The starting design was an antibody Fv modelled against a peroxiredoxin from Actinomycetes, with both chains resting on a largely loop-built face of the target.

Target sequence: MMRHARLVAVVVAAAALFAGCSDGQVQRDGDSDRSGYIEGDGAVSTYPPAEREPAPDFSGPLLDGDDTFELADAAGDVVVLNVWGSWCPPCRKEAPGLQAVHEALRDQGVRFVGVNTRDDETAANAFEDEFGITYPSVFDPKGEALLAFRKTVPPGAIPSTLVIDRQGRIAARVLGAISETSLRQLVADIAAEDPTAS

Starting design: VH: QVQLQESGPGLVKPSQTLSLSCTVSGGSIDSWWQLTSWIRQYPGKGLEWIGYIDFFGITDYNPSLKSRITISQHTSENQFSLKLNSVTVADTAVYYCARPNGENNSPSFLAIWGQGTMVTVSS VL: QSVLTQPPSASGSPGQSVTISCTGTSSDVEELRFVSWYQHHPGKAPKLIISEVSNRPSGVPDRFSGSKSGNTASLTVSGLQAEDEAEYYCSSLADSDRLVFGGGTKLTVL

Predicted structure:
Amino acid sequence: MMRHARLVAVVVAAAALFAGCSDGQVQRDGDSDRSGYIEGDGAVSTYPPAEREPAPDFSGPLLDGDDTFELADAAGDVVVLNVWGSWCPPCRKEAPGLQAVHEALRDQGVRFVGVNTRDDETAANAFEDEFGITYPSVFDPKGEALLAFRKTVPPGAIPSTLVIDRQGRIAARVLGAISETSLRQLVADIAAEDPTAS
Amino acid sequence: QVQLQESGPGLVKPSQTLSLSCTVSGGSIDSWWQLTSWIRQYPGKGLEWIGYIDFFGITDYNPSLKSRITISQHTSENQFSLKLNSVTVADTAVYYCARPNGENNSPSFLAIWGQGTMVTVSS
Amino acid sequence: QSVLTQPPSASGSPGQSVTISCTGTSSDVEELRFVSWYQHHPGKAPKLIISEVSNRPSGVPDRFSGSKSGNTASLTVSGLQAEDEAEYYCSSLADSDRLVFGGGTKLTVL
């Protein structure tokens, strides 16, 4: 925990009521009232399939990359896109949960991609090493690639998570950090949808 | 809980520079990383957004005021400042600083406001 | 030049419902993005009561609700109480990513 970090925790508000208390990891420490509170869910918006808008074109160079991520290349997969910075305390709090959901769902047509913004490459790499992140991130230090999402994600809303369905439509948006349990349920529900979605 | 408090002169003469500060208190160092916005309210009128500054010191200003505004951060003092050059009577207002909270980590949703400070511009 | 238009006043009796509108009237606010509502009692700081069109922050009574249809957002205050007498402002993020406030509505509880 970075006590002198300049970044402040983010309130996450979402439906975390699904069964399946996932206590495989940490977090369910015995003192129920305060220590478990860290994983509040951000403002979660979900969109019924008939109301979903197509995700915009999005691409950018990968962190450490001689490669480029293209959102269009992920057609057919559910894409979980996470906007983050190494300096961001709620980004650090949610990182273990993001990685755990990535590992749990990677063989089910679910693809995680980060968007590292307002950061530098060395600090971003150190963050990934610290939290064992294995999914790629687009390196977007000036936020120029993120402008593609300006109608969905307010400028400066870090962290944010988008869930893009198998048809390339924005199915969910989380402003603020999200818990592992809520993210797992959200992504699993979208991944299980009928591909004709209506 | 994070609290914001504006401070500055109550009276400024025309053509001078108005300088205000916004002090962040009531939280850990983590609590001030979020965007801080400045808003003002003319007497008997509505709210006007002045601009904001983010954690990295990147600013965005209301175009109508951009040529006269500087917003700065002073991390070691847990403060943000607003300077407005060349003031006129039209700049008489209550000035607020405001920011989002953790529930909506969005600069568009100003959840935490200071009490405001009245600034009168008169000769 | 962007403008969010609100009625200058509204009124209702205790226990009734009142709806306040917020309409984007210029090209910079053709789509109301990230609409919020603020309650402002004289001499106090504004208070965020609705975010993202319809979300109610913790601690805001459920008699406050928000909605949006087309280029118009609405705040509904049901079960009016004397303390609801205040000025109400909508806000939206303009296409230039500038935060814009409406002109305000003075709500009187009769």
């Amino acid at each position: 925990m970075m006590r002198h970090a300049r970044l402040v925790a983010v309130v996450v508000a979402a439906a975390a009521l699904f069964a399946g208390c996932s206590d495989g990891q940490v977090q369910r420490d015995g003192d129920s009232d305060r220590s478990g509170y860290i994983e509040g869910d951000g403002a979660v918006s979900t969109y019924p399939p008939a109301e979903r808008e197509p995700a915009p074109d999005f691409s950018g160079p990968l962190l450490d990359g001689d490669d480029t991520f293209e959102l269009a290349d992920a057609a057919g997969d559910v894409v979980v896109l996470n906007v983050w910075g190494s300096w961001c305390p709620p980004c650090r709090k949610e990182a273990p949960g993001l990685q755990a959901v990535h590992e749990a769902l990677r063989d089910q047509g679910v693809r995680f991609v980060g968007v590292n913004t307002r950061d530098d490459e060395t600090a971003a790499n150190a963050f990934e090493d610290e939290f064992g992140i294995t999914y790629p991130s687009v390196f977007d230090p000036k936020g120029e690639a993120l402008l593609a999402f300006r109608k969905t994600v307010p400028p400066g809303a870090i962290p944010s998570t988008l869930v893009i369905d198998r048809q390339g439509r924005i199915a969910a948006r989380v402003l603020g950090a999200i818990s592992e349990t809520s993210l797992r349920q959200l992504v699993a529900d979208i991944a299980a949808e009928d591909p004709t979605a209506s | 809980q994070v609290q914001l408090q504006e401070s500055g002169p109550g009276l400024v003469k025309p053509s001078q520079t108005l300088s205000l500060s916004c002090t962040v208190s009531g939280g850990s160092i983590d609590s001030w990383w979020q965007l801080t916005s400045w808003i003002r309210q003319y007497p008997g009128k509505g709210l006007e957004w002045i601009g904001y500054i983010d954690f990295f010191g990147i600013t965005d200003y209301n175009p109508s005021l951009k040529s006269r505004i500087t917003i700065s951060q002073h991390t070691s003092e847990n403060q943000f400042s607003l300077k407005l050059n060349s003031v006129t009577v039209a700049d008489t207002a209550v000035y607020y600083c405001a920011r989002p909270n953790g529930e909506n980590n969005s600069p568009s949703f100003l959840a935490i406001w200071g009490q405001g400070t009245m600034v009168t511009v008169s000769s | 030049q962007s403008v969010l238009t609100q009625p200058p006043s509204a009124s209702g009796s205790p226990g009734q419902s009142v709806t306040i509108s917020c309409t984007g009237t210029s090209s910079d606010v053709e789509e109301l993005r990230f609409v919020s509502w603020y309650q402002h009692h004289p001499g106090k700081a504004p208070k965020l009561i609705i975010s993202e069109v319809s979300n109610r922050p913790s601690g805001v009574p459920d008699r406050f609700s928000g909605s949006k249809s087309g280029n118009t957002a609405s705040l509904t205050v049901s079960g009016l109480q004397a303390e609801d007498e205040a000025e109400y402002y909508c806000s939206s993020l303009a296409d230039s990513d500038r935060l814009v406030f409406g002109g305000g509505t003075k709500l009187t509880v009769l």

All structures and binding effects here were computed, and none was measured. Numbering is sequential along each chain. Binder residues are marked heavy or light, and all others belong to the target.

Heavy Trp33 lay against Trp87 and Pro90, heavy Phe55 and Phe56 also leaned on Trp87, and heavy Asp54 formed a salt bridge with Arg118. Light Glu31, Glu52 and Asp97 paired with Lys151, Arg173 and Arg150 respectively. Light Phe34 covered Lys151, Thr152 and Pro154, and light Leu93 rested on Pro155. Each step began from the best design so far and was compared with it.

The first step was heavy S108Y, and the predicted outcome was essentially no change in affinity. The serine, in CDR-H3, had no stable contact, and the tyrosine only grazed Pro154 in a shifted pose. The ring apparently buried too little surface to matter, so the serine stayed.

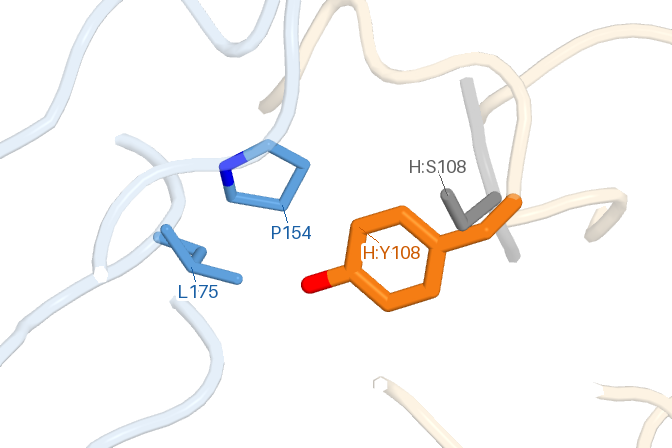
Heavy S108Y near Pro154 and Leu175, with the old binder laid onto the new pose; in the close-ups the old side chain is gray, the new one orange and the target blue. These views use one predicted model apiece and draw its polar contacts as dashes; some don't hold up in repeat predictions, and the text doesn't count them.

With heavy W32E + heavy F55Q + light R33Y, predicted binding went down sharply. Heavy Trp32 had no lasting contact, but heavy Phe55 had lain against Trp87, and light Arg33 had touched Lys151 and hydrogen-bonded to the Arg150 backbone, despite the nearby like charge. The variant could not be placed reliably, so the loss cannot be traced to one substitution. It was dropped.

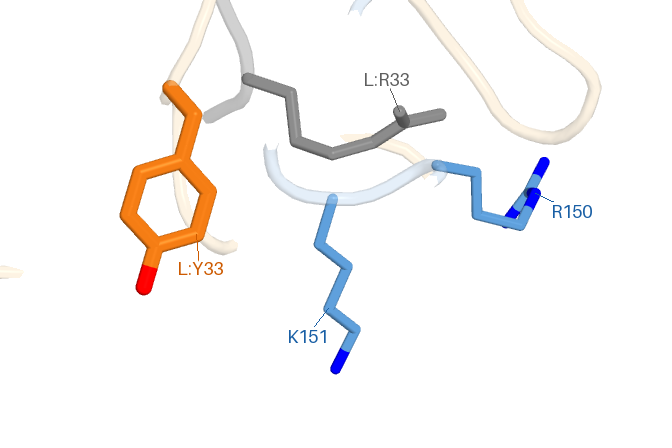
Light R33Y beside Arg150 and Lys151, with the variant laid onto the earlier pose.

Heavy S106W made predicted binding weaker. This CDR-H3 serine had only brushed Pro154 and Ala157, whereas tryptophan pressed on both and reached Arg173 and Leu175. The pose moved, and light Ser96 gained a hydrogen bond to the Arg150 backbone. The added contacts do not explain the loss, though the bulky ring may have disturbed the loop's fit. The serine was kept.

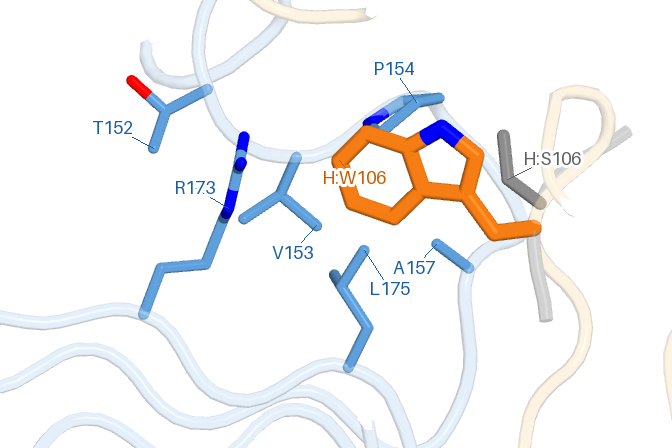
Heavy S106W with Pro154, Ala157, Arg173 and Leu175.

For heavy D30M + heavy D54E + light F34R, the prediction was a large loss of affinity. Heavy Asp30 had been marginal, skimming Val8 and Pro89. The other substitutions lengthened the acid paired with Arg118 and replaced the ring over Lys151 and Pro154 with a positive charge. Either could have hurt, but no dependable pose emerged to show how, and the set was discarded.

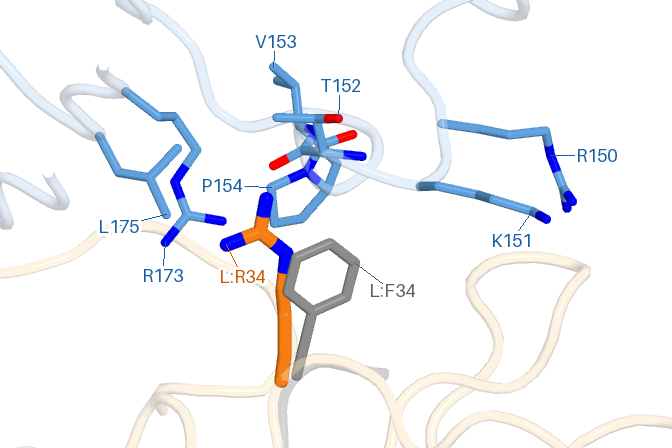
Light F34R near Lys151, Thr152 and Pro154, with the variant laid onto the earlier pose.

Under heavy N105L, predicted binding stayed about where it was. The CDR-H3 asparagine had lightly touched Gly156 to Ile158, and leucine settled against Trp87 and Gly156. As the pose shifted, heavy Trp33 reached Cys88 and heavy Ser106 bonded to the Pro155 backbone, but heavy Phe56 left Arg118. Gains and losses may have cancelled, and the starting design remained in place.

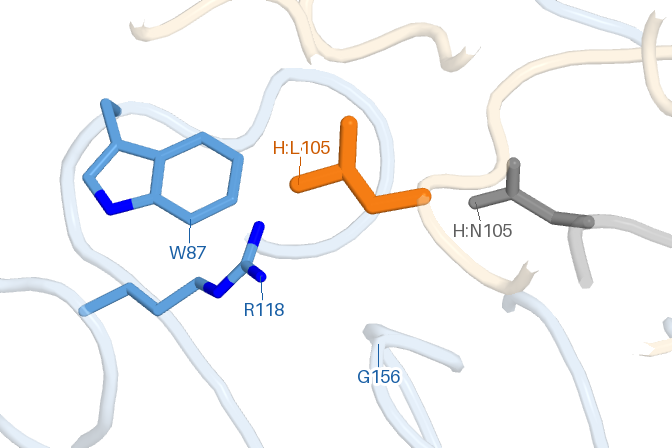
Heavy N105L with Trp87, Arg118 and Gly156, the old binder laid onto the new pose.

Heavy I58E made predicted binding stronger. The isoleucine in CDR-H2 had no regular partner, while glutamate formed a salt bridge with Arg118 in an adjusted pose. An arginine's guanidinium group can engage more than one carboxylate, so an acid joining heavy Asp54 there is the likely reason for the gain. This became the best design so far.

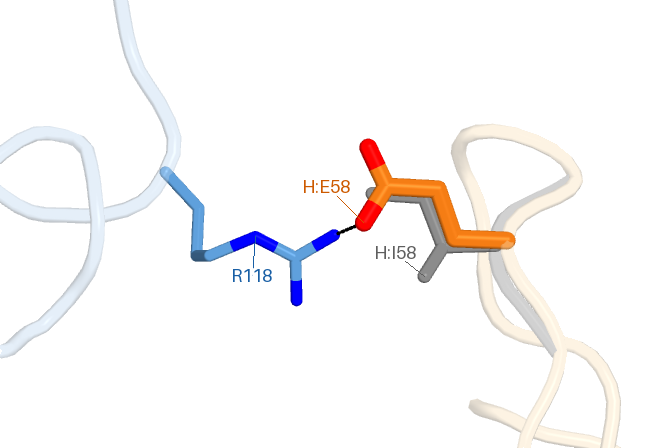
Heavy I58E and Arg118, with the old binder laid onto the new pose.

Next came heavy F109R + light S58R + light D95E, with a predicted gain of affinity. Heavy Phe109 had rested on Pro154 and Leu175, yet neither new arginine held a stable contact in this model. Light Glu95 kept the aspartate's backbone hydrogen bond to Arg150. In the shifted pose, light Glu31 lay against Lys151, light Glu52 traded its Arg173 salt bridge for contact with Leu175, and heavy Asn104 left Ala157. These exchanges offer no clear explanation, and all three substitutions were carried forward together.

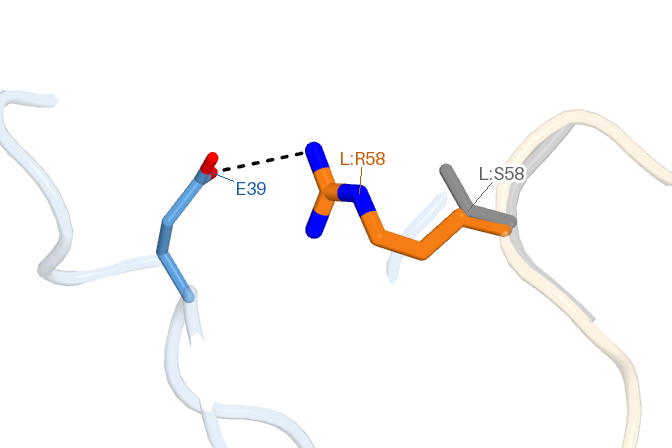
Light S58R and Glu39, with the old binder laid onto the new pose.

With heavy I29E, predicted binding went up. Neither side chain at this CDR-H1 position held on to the target. The pose changed, however, and heavy Asn104 in CDR-H3 regained Ala157 and hydrogen-bonded to the backbone of Ile158 and Pro159. The benefit was probably indirect, arising from how the loops sat. The glutamate joined the best design so far.

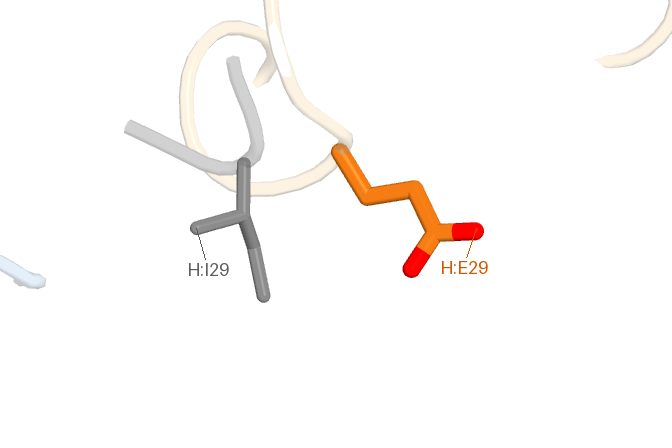
Heavy I29E, with no target residue close enough to be drawn.

Heavy R109K + light F34I + light D97Y made predicted binding much weaker. By now heavy Arg109 was hydrogen-bonded to the Leu175 backbone, light Phe34 spanned Lys151 to Pro154, and light Asp97 bridged to Arg150 while touching Pro155. The step removed a guanidinium group, a flat ring and a complementary charge at once. The variant's placement was too uncertain to separate their effects, and it was set aside.

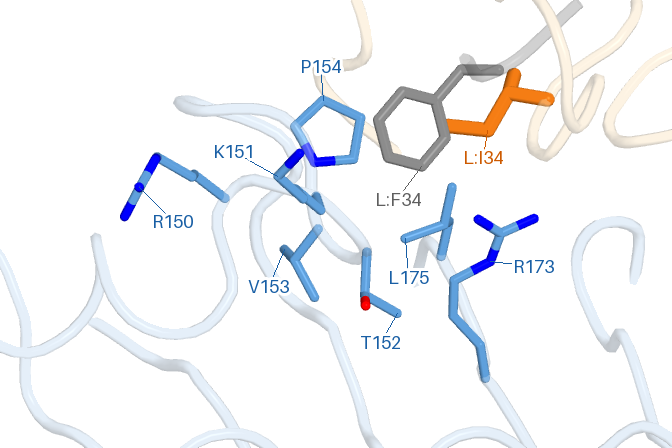
Light F34I with the stretch from Arg150 to Pro154, Arg173 and Leu175.

For heavy D30S, the predicted outcome was little change in affinity. The aspartate in CDR-H1 had come to rest on Pro89, and the shorter serine lost that contact. The pose moved and heavy Asn104 lost its bond to Ile158, so neither interaction seemed indispensable alone. The aspartate was retained.

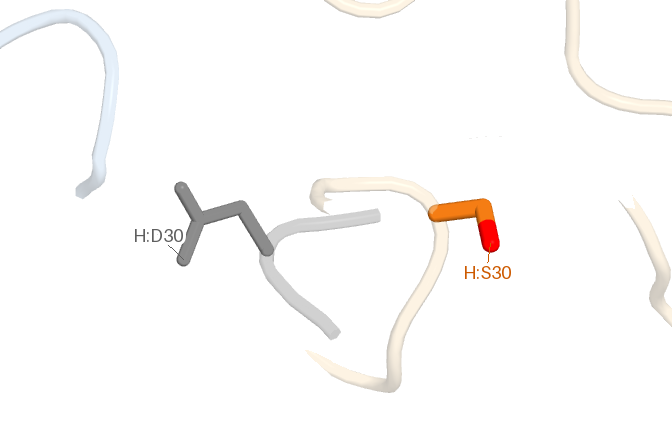
Heavy D30S, with the old binder laid onto the new pose and no target residue close enough to be drawn.

With heavy D30N, predicted binding also held roughly steady. Asparagine is close to aspartate in shape and kept the Pro89 contact through a shift in pose. Together with the serine result, this suggested that the charge here mattered little. The best design so far was unchanged.

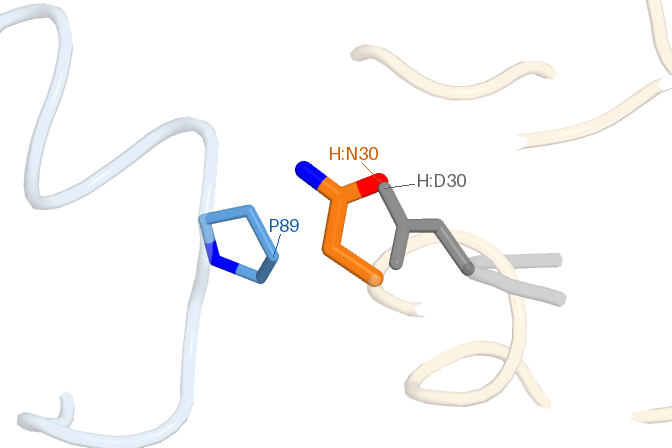
Heavy D30N beside Pro89.

Heavy D54L + heavy N104T + light F34D made predicted binding weaker. Heavy Leu54 touched Gly156 instead of pairing with Arg118, and heavy Thr104 lacked the asparagine's bonds to Ile158 and Pro159. Light Asp34 gave up the ring's broad contact for a salt bridge with Arg173. In the new pose, heavy Asn105 moved its backbone bonding from Ile158 to Gly156 and Ala157, and light Glu31 lost its bridge to Lys151. The new interactions apparently did not repay the old, and the set was not kept.

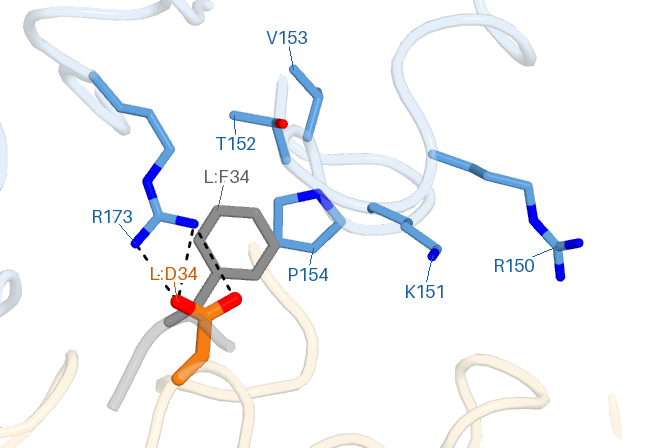
Light F34D with Lys151, Pro154 and Arg173.

Heavy S106Y came with a predicted loss of affinity. Tyrosine added Ala157 to the serine's contact with Pro154, but the binder shifted. Heavy Asn104 and Asn105 both lost their bonds to Ile158, and light Asn55 left Ala43. As with tryptophan, a large ring here seemed to cost more in overall fit than it gained locally, so the serine stayed.

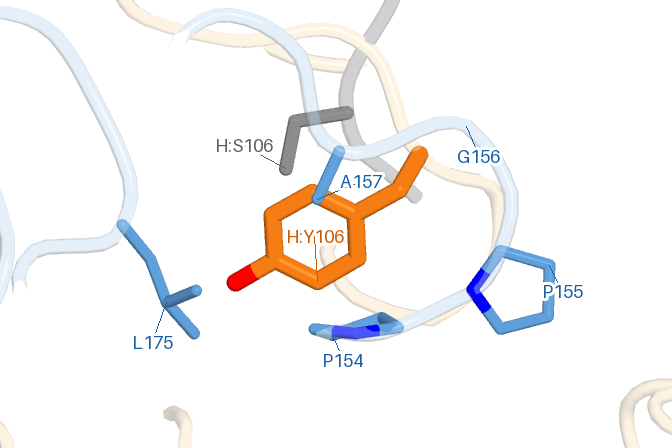
Heavy S106Y with Pro154, Pro155 and Ala157.

With heavy E103G + heavy N105F + light F34Y, predicted binding fell steeply. Heavy position 103 made only glancing contacts before and after, although glycine may have loosened CDR-H3. Heavy Phe105 lay on Trp87, Gly156 and Ile158 without the earlier backbone bond. Light Tyr34 bonded to the backbone of Thr152 and Val153 but left Lys151. The pose moved, light Arg33 paired with Glu53, and heavy Asn104 lost its hold on Ile158, Pro159 and Leu175. That loosening of CDR-H3 from the target plausibly contributed, and the variant was dropped.

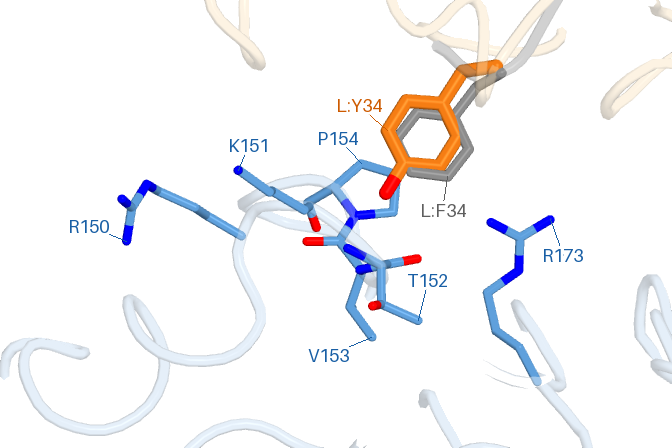
Light F34Y with Lys151, Thr152, Val153 and Pro154, the old binder laid onto the new pose.

Heavy D30L + heavy N105Y + light L93F made predicted binding weaker. Heavy Leu30 lost Pro89, while heavy Tyr105 kept the backbone bond to Ile158 and added contact with Pro89 and Pro90. Light Phe93 sat on Pro155 as leucine had. The pose shifted and heavy Asn104 lost its bond to Ile158, but that had also happened harmlessly with heavy D30S, so the cause remained unclear. None was adopted.

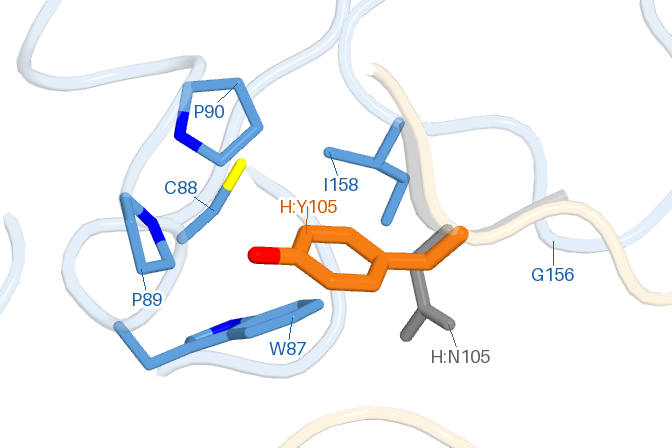
Heavy N105Y with Pro89, Pro90 and Ile158.

For heavy N104L + light F34M + light E95Y, the predicted outcome was a large loss of affinity. Heavy Leu104 still touched Ala157 and Leu175, but its side chain could not make the asparagine's hydrogen bonds. Light Met34 kept Pro154 and reached Leu175 while leaving Lys151 to Val153. Light Tyr95 preserved the backbone bond to Arg150. With the pose altered, light Leu93 slid from Pro155 to Pro154 and light Asn55 left Ala43. The changes at heavy 104 and light 34 were the likelier causes, and the set was rejected.

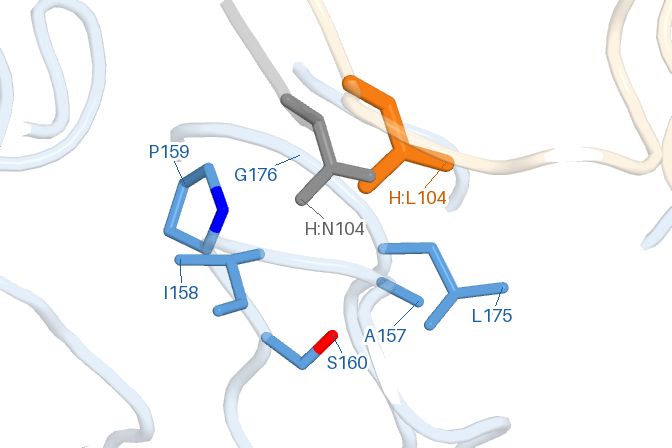
Heavy N104L with Ala157, Ile158, Pro159 and Leu175.

The best design overall carried heavy I29E + heavy I58E + heavy F109R + light S58R + light D95E. Its predicted binding was far stronger than the starting design's, and its interface was modelled with confidence. In that model, light Arg58 formed a salt bridge with Glu39.

Final design: VH: QVQLQESGPGLVKPSQTLSLSCTVSGGSEDSWWQLTSWIRQYPGKGLEWIGYIDFFGETDYNPSLKSRITISQHTSENQFSLKLNSVTVADTAVYYCARPNGENNSPSRLAIWGQGTMVTVSS VL: QSVLTQPPSASGSPGQSVTISCTGTSSDVEELRFVSWYQHHPGKAPKLIISEVSNRPRGVPDRFSGSKSGNTASLTVSGLQAEDEAEYYCSSLAESDRLVFGGGTKLTVL

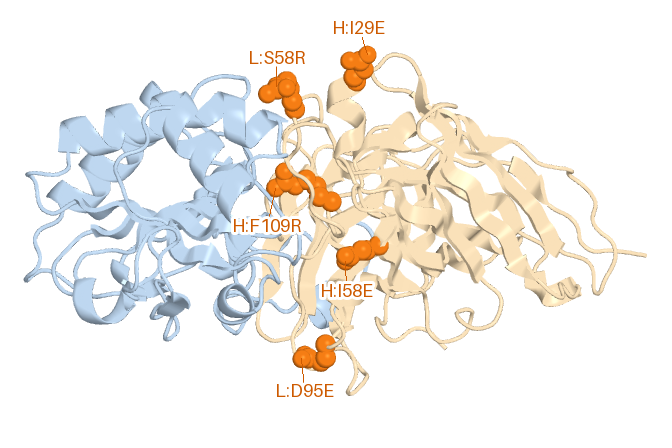
The whole final complex, with the target pale blue, the binder pale orange and the side chains that differ from the start as orange spheres.

The predictions favor acids facing this target's basic residues: heavy Asp54 and Glu58 at Arg118, light Glu31 at Lys151 and light Asp97 at Arg150. Of these, only heavy Glu58 was tested alone. The ring-rich patch was met by aromatics, with heavy Phe56 on Trp87 and heavy Trp33 on Pro89 and Pro90. Light Phe34 covered Lys151 to Pro154, and every variant replacing it fared worse, though always with other substitutions present.

Along the exposed backbone at Ile158 and Pro159, the predictions favor a compact hydrogen-bonding side chain at heavy Asn104, supported by the backbone of heavy Asn105. Heavy Glu29 appeared to help this arrangement from a distance. The two arginines, heavy 109 at the Leu175 backbone and light 58 at Glu39, are supported only as part of a group. Heavy position 30 tolerated small polar alternatives.

The models argue against large aromatics at heavy 106, and against changing several established contacts at once. Extra hydrophobic bulk in CDR-H3 often added contacts, but it never clearly improved predicted binding.